# Side-chain swaps in a nanobody against a Collinsella PRD domain

The nanobody covers a mostly helical surface of a PRD domain-containing protein from Collinsella, where nonpolar side chains lie alongside acidic and other polar ones. All structures here are computed, and every statement about binding rests on a prediction rather than a measurement.

Target: MFSALELKSRCDAAADASEEELAEYEAVSKRYEQLALPHMDDQSDLMFSNHVFCLIRRIGSGEYVDEMPEEFFSEVSRPARDGAYDLLSNLFAAHGEEPNSTEVLMLATHLEVAMQLTK

Starting nanobody: QVQLVESGGGLVQAGDSLRLSCAASGRTDGTATMGWFRQALGKEREFVAVIFLYTDITYYTDSVKGRFTISRDNAKNTVYLQMNSLKPEDTAVYYCARSDRLLIRRLRDADEYDYWGQGTQVTVSS

In silico complex, binder last:
């Protein structure tokens, strides 16, 4: 994942990020390293980092993505699902919530695509 | 039924750019995966790029990374392939493909895509 500094310089959505939003983002970025999640190339890192930042905003506003059927995520593996859940658990807990299931699956899609990069 | 029509192919010089378009018509709701494949004369059809329409996640074969960009315009039901710094090795018929499934682990497998365009020729001379 990008550092909060790289995110702010490279992602237009983060240009007006608050100090609180950047602090939450940085905490997720550090947890990514601790969990030994898949290596991402620069483009995948940008998309993933932007997705996490936008998720932090959705949590703050309470406006989650529309629920999607689980069958759309049939190719998202258990390791990717568990990795996304573990990455997001502290972020959601800081807001008094369990990880939203559709948000976990959407982030897990990024992880599954990253696993394809190592093939 | 879904119909896919590619356009934007042509003859160009090495180093030039082209933009391919894939216009979808018919039942286009529920599409999860749109991809580009190419087939050079005498070779198998090979994966080029994919976009996952719910997430806008993109993935590219190694030989085109940094040169090609897949994108979409939902208002027009159209997917694009911007091809920069074209090389003679990029010479092929380019096909767009569609699936209603989120094809992550099988994104390179042409047999997993349900709908195909008829193709557009791209020829890159040295």
């Amino acid at each position: 994942m990008f550092s909060a500094l790289e995110l702010k310089s490279r992602c237009d959505a983060a240009a007006d990020a608050s100090e609180e939003e950047l602090a939450e983002y940085e905490a997720v970025s550090k947890r990514y390293e601790q969990l030994a999640l898949p290596h991402m190339d620069d483009q995948s890192d940008l998309m993933f980092s932007n997705h996490v930042f936008c998720l932090i905003r959705r949590i703050g506003s309470g406006e989650y993505v529309d629920e999607m059927p689980e069958e759309f995520f049939s190719e998202v593996s258990r390791p990717a699902r568990d990795g996304a859940y573990d990455l997001l658990s502290n972020l959601f807990a800081a807001h008094g919530e369990e990880p939203n299931s559709t948000e976990v699956l959407m982030l897990a899609t990024h992880l599954e695509v990253a696993m394809q990069l190592t093939k | 039924q879904v119909q896919l029509v590619e356009s934007g192919g042509g003859l160009v010089q090495a180093g030039d750019s082209l933009r391919l378009s894939c216009a979808a018509s018919g039942r286009t709701d529920g599409t999860a995966t749109m991809g580009w494949f190419r087939q050079a004369l005498g070779k198998e059809r090979e994966f080029v790029a994919v976009i996952f329409l719910y997430t806008d996640i993109t993935y590219y074969t190694d030989s085109v990374k940094g040169r090609f960009t897949i994108s979409r315009d939902n208002a027009k039901n159209t997917v694009y392939l911007q091809m920069n710094s074209l090389k003679p090795e990029d010479t092929a018929v380019y096909y767009c493909a569609r699936s209603d499934r989120l094809l992550i682990r099988r994104l390179r497998d042409a047999d997993e895509y349900d709908y195909w365009g008829q193709g557009t020729q791209v020829t890159v001379s040295s």

Numbering is sequential along each chain, with no antibody scheme applied. Initially, the binder's CDR2 loop lies against target Met68, Phe72, Met106, Thr109, His110, Val113, Gln116 and Leu117, while CDR3 also reaches target Glu75 and Glu112. All swaps are in the binder, and each step is compared with the parent, the best design so far.

## 1. F52I + I57S + R105T

With F52I + I57S + R105T, predicted affinity is far lower, and the parent stays. In the parent, binder Phe52 and Ile57 share target Val113, Ile57 also covers Thr109 and His110, and Arg105 hydrogen-bonds to the backbone of target Glu75. Smaller side chains may leave these sites unfilled, but the variant has no reliable pose to inspect.

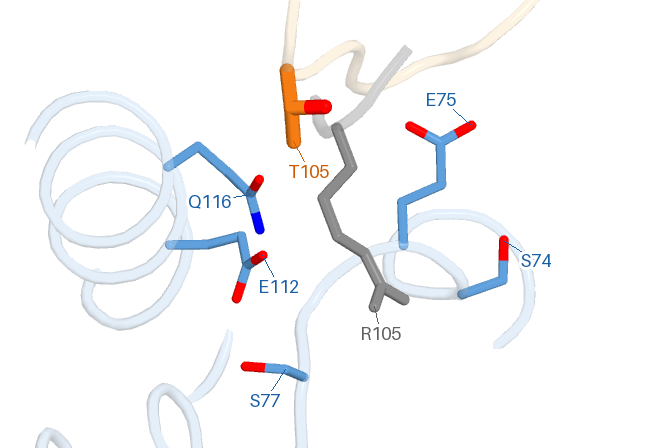
R105T near target Glu75, Glu112 and Gln116, with the old side chain gray, the new one orange and target residues blue. These views use one predicted model apiece and draw its polar contacts as dashes; the text counts only contacts that most of the models share.

## 2. T58N + R105N

Predicted affinity is much lower for T58N + R105N, which is discarded. Binder Thr58 only grazes target Gln43 and Met47, whereas Arg105 engages target Glu75 and Glu112. Asparagine lacks arginine's reach and charge, a possible cost beside glutamates, though no dependable complex emerges to confirm this.

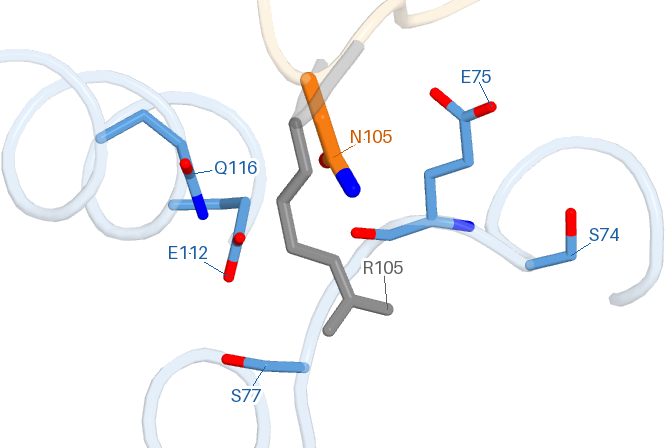
R105N with target Glu75, Glu112 and Gln116.

## 3. F52L + T55V

F52L + T55V gives higher predicted affinity and becomes the parent. In CDR2, Leu52 loosens the contact with target Val113, while Val55 still rests on target Met106. Valine replaces threonine's hydroxyl with a methyl, which may suit methionine better. Binder Ile104, Arg105 and Leu107 gain contacts with target Glu75, Gln116 and Leu117, respectively, although the salt bridge from framework Lys65 to target Asp41 disappears.

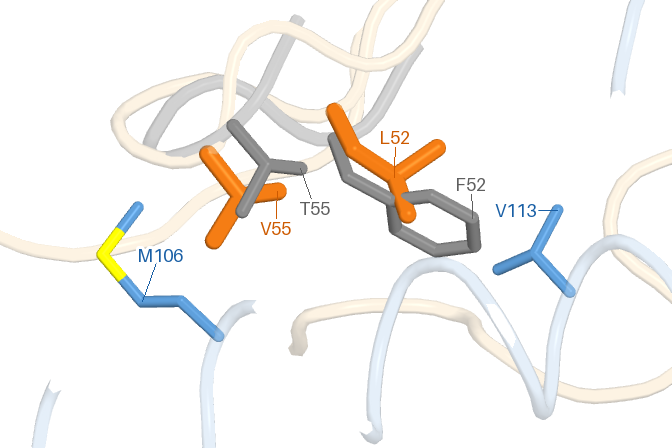
T55V and F52L with target Met106 and Val113.

## 4. L52M + D56N + R101Y

For L52M + D56N + R101Y, predicted affinity is lower, so the parent stands. The pose changes, and none of the new residues holds a consistent target contact. Binder Leu52 and Asp56 were marginal already, but CDR3 Arg101 formed a salt bridge with target Glu75. Uncharged tyrosine cannot replace it, which may explain the decline.

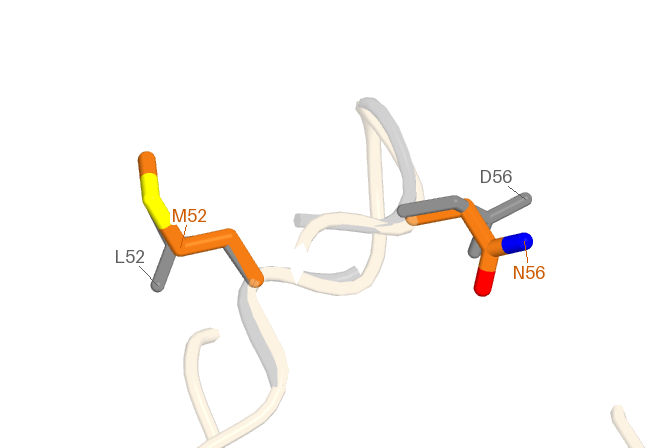
L52M and D56N, with the old binder laid onto the new pose and no target residue near enough to draw.

## 5. Y59F + I104W

Y59F + I104W lowers predicted affinity and is dropped. The binder docks differently: position 59 moves from target Leu117 to Leu46 and Met47. Trp104 lands on target Met106 and His110, abandoning Ile104's packing on Glu75, Glu112 and Val113 and its backbone hydrogen bond to Glu75. The indole may be too bulky for the original site.

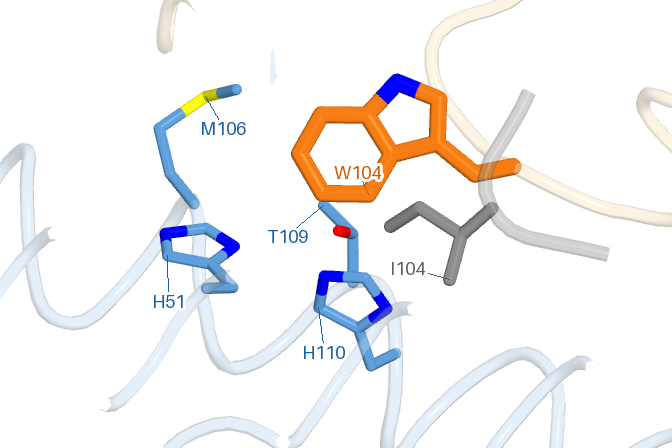
I104W near target Met106 and His110, with the old binder laid onto the new pose.

## 6. V55L + I57T + I104L

After V55L + I57T + I104L, predicted affinity is far lower, and the parent is kept. Binder Leu55 shifts from target Met106 to Thr109 and His110, the area Ile57 had covered, while the smaller, more polar Thr57 makes only glancing contacts. Leu104 keeps the backbone bond to target Glu75 but trades Val113 for Thr109. Weaker coverage of Val113 is a plausible cause.

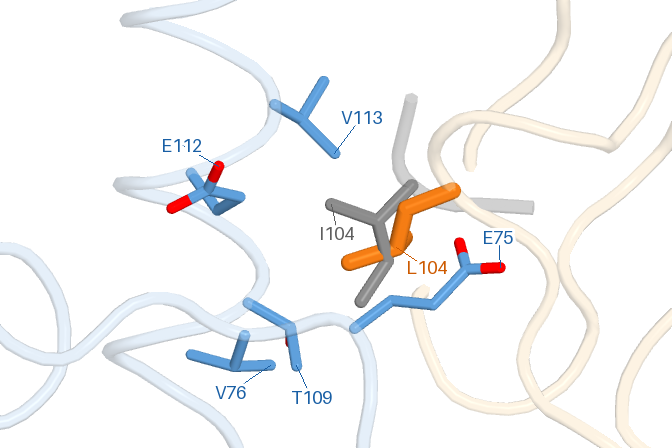
I104L with target Glu75, Thr109, Glu112 and Val113.

## 7. V55Q + Y59T + R105K

Predicted affinity is essentially unchanged by V55Q + Y59T + R105K, and the parent remains. In a shifted pose, binder Gln55 keeps target Met106 and adds His51 and a backbone hydrogen bond to Arg58. Binder Thr59 moves to target Met47. Lys105 gives up a salt bridge with target Glu112 and lies along Val113, Gln116 and Leu117. These new contacts may offset Ile57's departure from target Thr109, His110 and Val113.

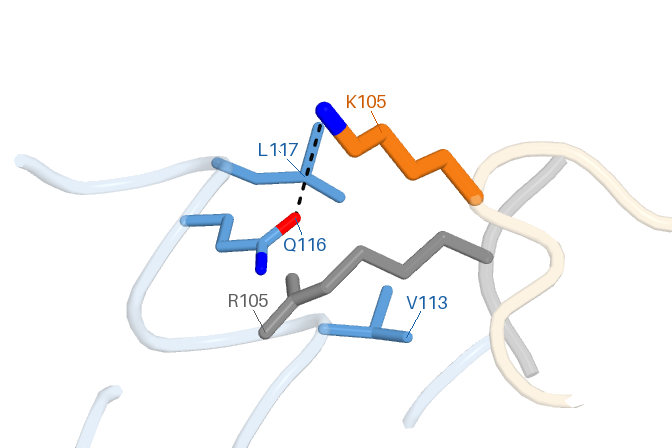
R105K near target Val113, Gln116 and Leu117, with the old binder laid onto the new pose.

## 8. D56Y + L103R

D56Y + L103R leaves predicted affinity about level and is not carried forward. Both positions stay peripheral, with binder Tyr56 brushing target Met47 and His110, and Arg103 forming no salt bridge with nearby target Glu75. Binder Lys65 regains target Asp41, but Ile104 loses its packing on target Glu75 and Leu107 leaves target Leu117.

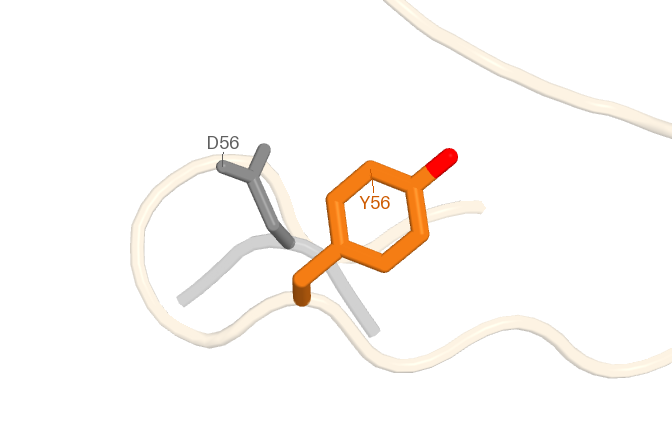
D56Y, with no target residue close enough to draw.

## 9. T31E + Y59W + R101T

The swaps T31E + Y59W + R101T make predicted affinity much lower, leaving the parent in place. No trustworthy pose results. CDR1 Thr31 had no stable contact, Tyr59 rested on target Leu117, and Arg101 paired with target Glu75. Adding negative charge and removing positive charge may be unfavorable near acidic residues, and tryptophan's bulk could also contribute.

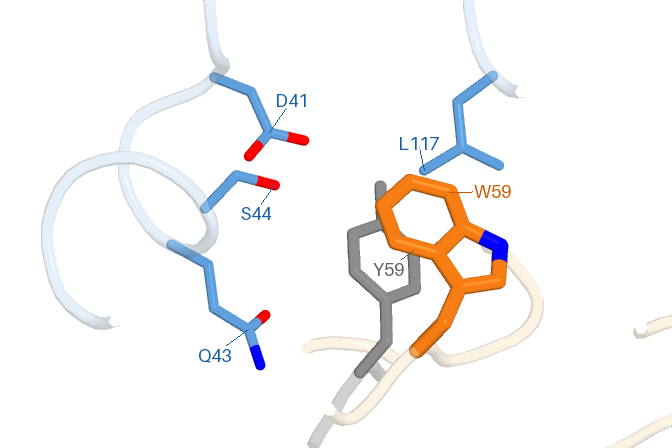
Y59W with target Asp41, Gln43, Ser44 and Leu117.

## 10. Y54R + T58L + L103I

Predicted affinity is higher with Y54R + T58L + L103I, the new parent. Binder Arg54 spans target Met68 and Phe72, where the parent's tyrosine touched only Met68; its long chain and flat guanidinium can lie against such groups. Leu58 turns a faint contact with target Met47 into nonpolar packing, while Ile103 remains peripheral. Binder Lys65 recovers its salt bridge to target Asp41, although the binder's own Glu112 approaches the like-charged target Glu75.

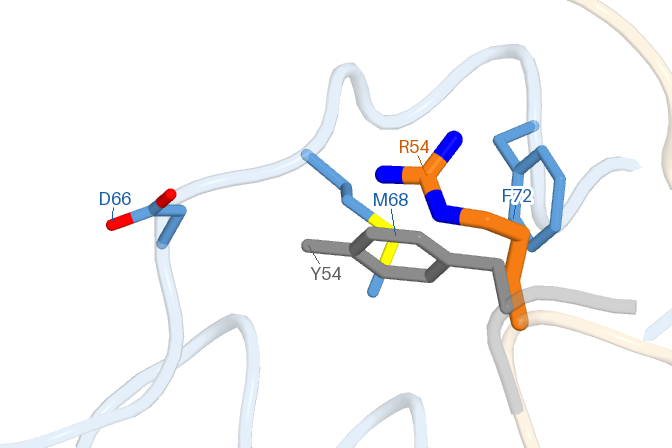
Y54R with target Asp66, Met68 and Phe72.

## 11. V55E + D56V + I57L

V55E + D56V + I57L yields far lower predicted affinity and is set aside. Binder Val56 gains target His51 and His110, and Leu57 preserves isoleucine's contacts. Glu55, however, loses valine's hold on target Met106 and Thr109, and Arg54 leaves target Met68 and Phe72. A carboxylate beside methionine is a likely liability.

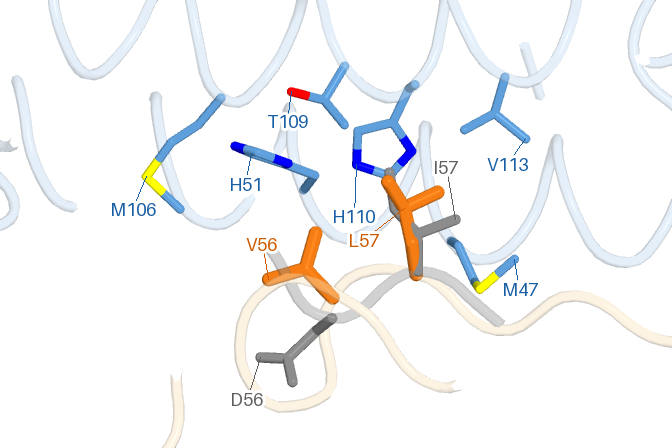
I57L and D56V with target His51, Thr109, His110 and Val113.

## 12. L58G + L102N

With L58G + L102N, predicted affinity falls steeply, so the parent is retained. Lacking a side chain, binder Gly58 scarcely reaches target Met47, and neighboring Ile57 loses target Val113. CDR3 Asn102 still meets target Phe72, but a polar amide is probably a poorer partner for that ring than leucine.

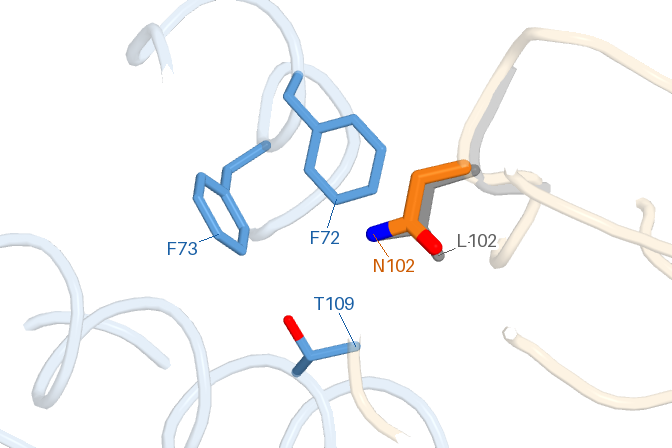
L102N with target Phe72, Phe73 and Thr109.

## 13. V55N + I103L + I104Q

Predicted affinity is far lower for V55N + I103L + I104Q, and the parent holds. The binder adopts another pose, in which Asn55 exchanges packing on target Met106 and Thr109 for a backbone hydrogen bond to target Arg58. Binder Leu103 takes over the site on target Glu75, Glu112 and Val113, while Gln104 makes little contact. This suggests that the site prefers an aliphatic occupant.

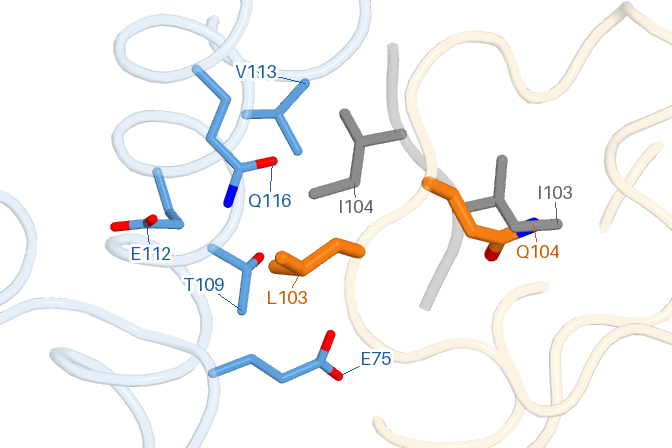
I104Q and I103L near target Glu75, Glu112 and Val113, with the old binder laid onto the new pose.

## 14. R54Y + L58I + I103L

R54Y + L58I + I103L results in much lower predicted affinity and is not kept. Binder Tyr54 retains target Met68 and Phe72, and Leu103 stays marginal. Ile58 makes weaker contact with target Met47, and the bridge from binder Lys65 to target Asp41 breaks. These modest changes do not readily explain so large a drop.

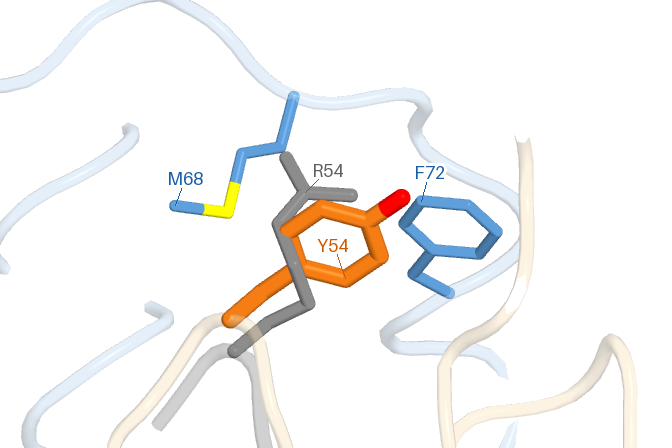
R54Y with target Met68 and Phe72.

## 15. R54Y + Y59P + R108L

For R54Y + Y59P + R108L, predicted affinity is far lower, and the parent is unchanged. Binder Tyr54 keeps the same partners, Pro59 touches target Val113 and Leu117, and Leu108 loses arginine's faint contact with Leu117. Binder Asp62 now nears the like-charged target Asp41. That repulsion, the removal of arginines or proline's backbone constraint could each contribute.

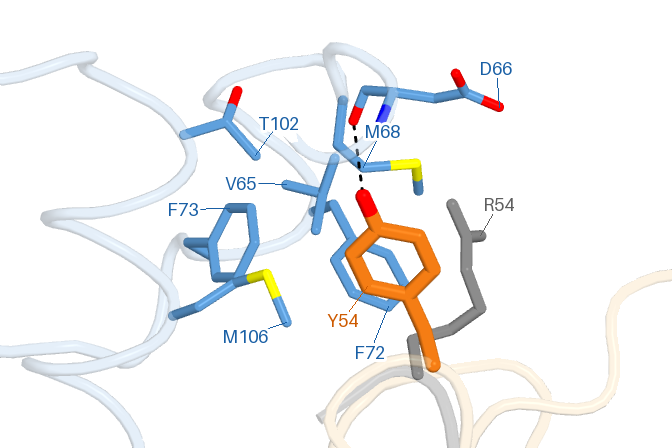
R54Y with target Asp66, Met68, Phe72 and Met106.

## 16. L58V + Y59V + R105H

L58V + Y59V + R105H gives higher predicted affinity and is carried forward. The compact binder Val58 and Val59 keep target Met47 and Leu117, respectively, and Ile57 also gains Met47. His105 retains arginine's backbone bond to target Glu75 and contact with Gln116. It adds packing on both target Glu75 and Glu112, with hydrogen bonds to Glu75's backbone and to Glu112. Imidazole's ability to pack and hydrogen-bond together may help, though no swap is tested alone.

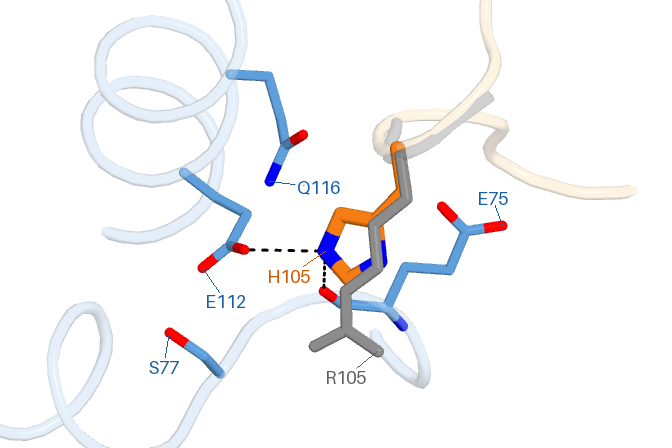
R105H with target Glu75, Ser77, Glu112 and Gln116.

## What the predictions favor

The best design comes from step 16 and carries F52L + Y54R + T55V + T58V + Y59V + L103I + R105H relative to the start. Its predicted affinity is far higher, and its interface is modelled with confidence.

Final nanobody: QVQLVESGGGLVQAGDSLRLSCAASGRTDGTATMGWFRQALGKEREFVAVILLRVDIVVYTDSVKGRFTISRDNAKNTVYLQMNSLKPEDTAVYYCARSDRLIIHRLRDADEYDYWGQGTQVTVSS

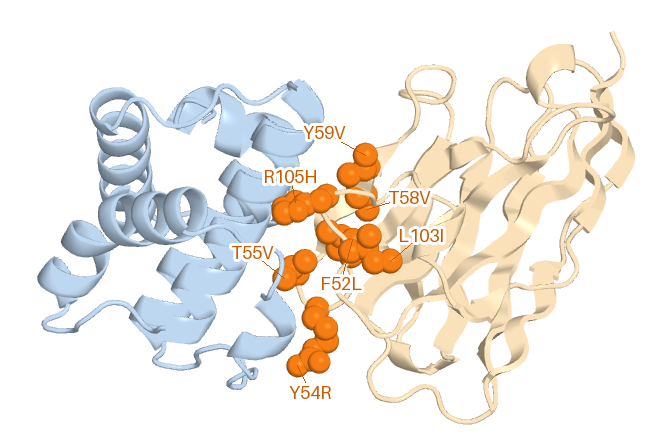
The final complex, with the target pale blue, the binder pale orange and side chains that differ from the start as orange spheres.

Because swaps come in groups, preferences at single positions are inferences. The predictions favor aliphatic coverage of the target helices: binder Val55 on Met106 and Thr109, Ile57 on Met47, Thr109, His110 and Val113, leucine or valine at 58 on Met47, and Val59 on Leu117. Binder Ile104 covers target Val113 while bonding to Glu75 through its backbone. Target Phe72 is met by binder Ala32, Leu102 and Arg54, the last also covering Met68.

At the acidic residues, the predictions favor positive charges and hydrogen-bond donors: binder Arg101 at target Glu75, Lys65 at target Asp41, and His105 between target Glu75 and Glu112.

They argue against added acidic residues, short polar side chains at binder positions 57, 102 and 105, glycine at 58, tryptophan at 59 or 104, and replacing Arg54, Arg101 or Ile104 with the alternatives tried.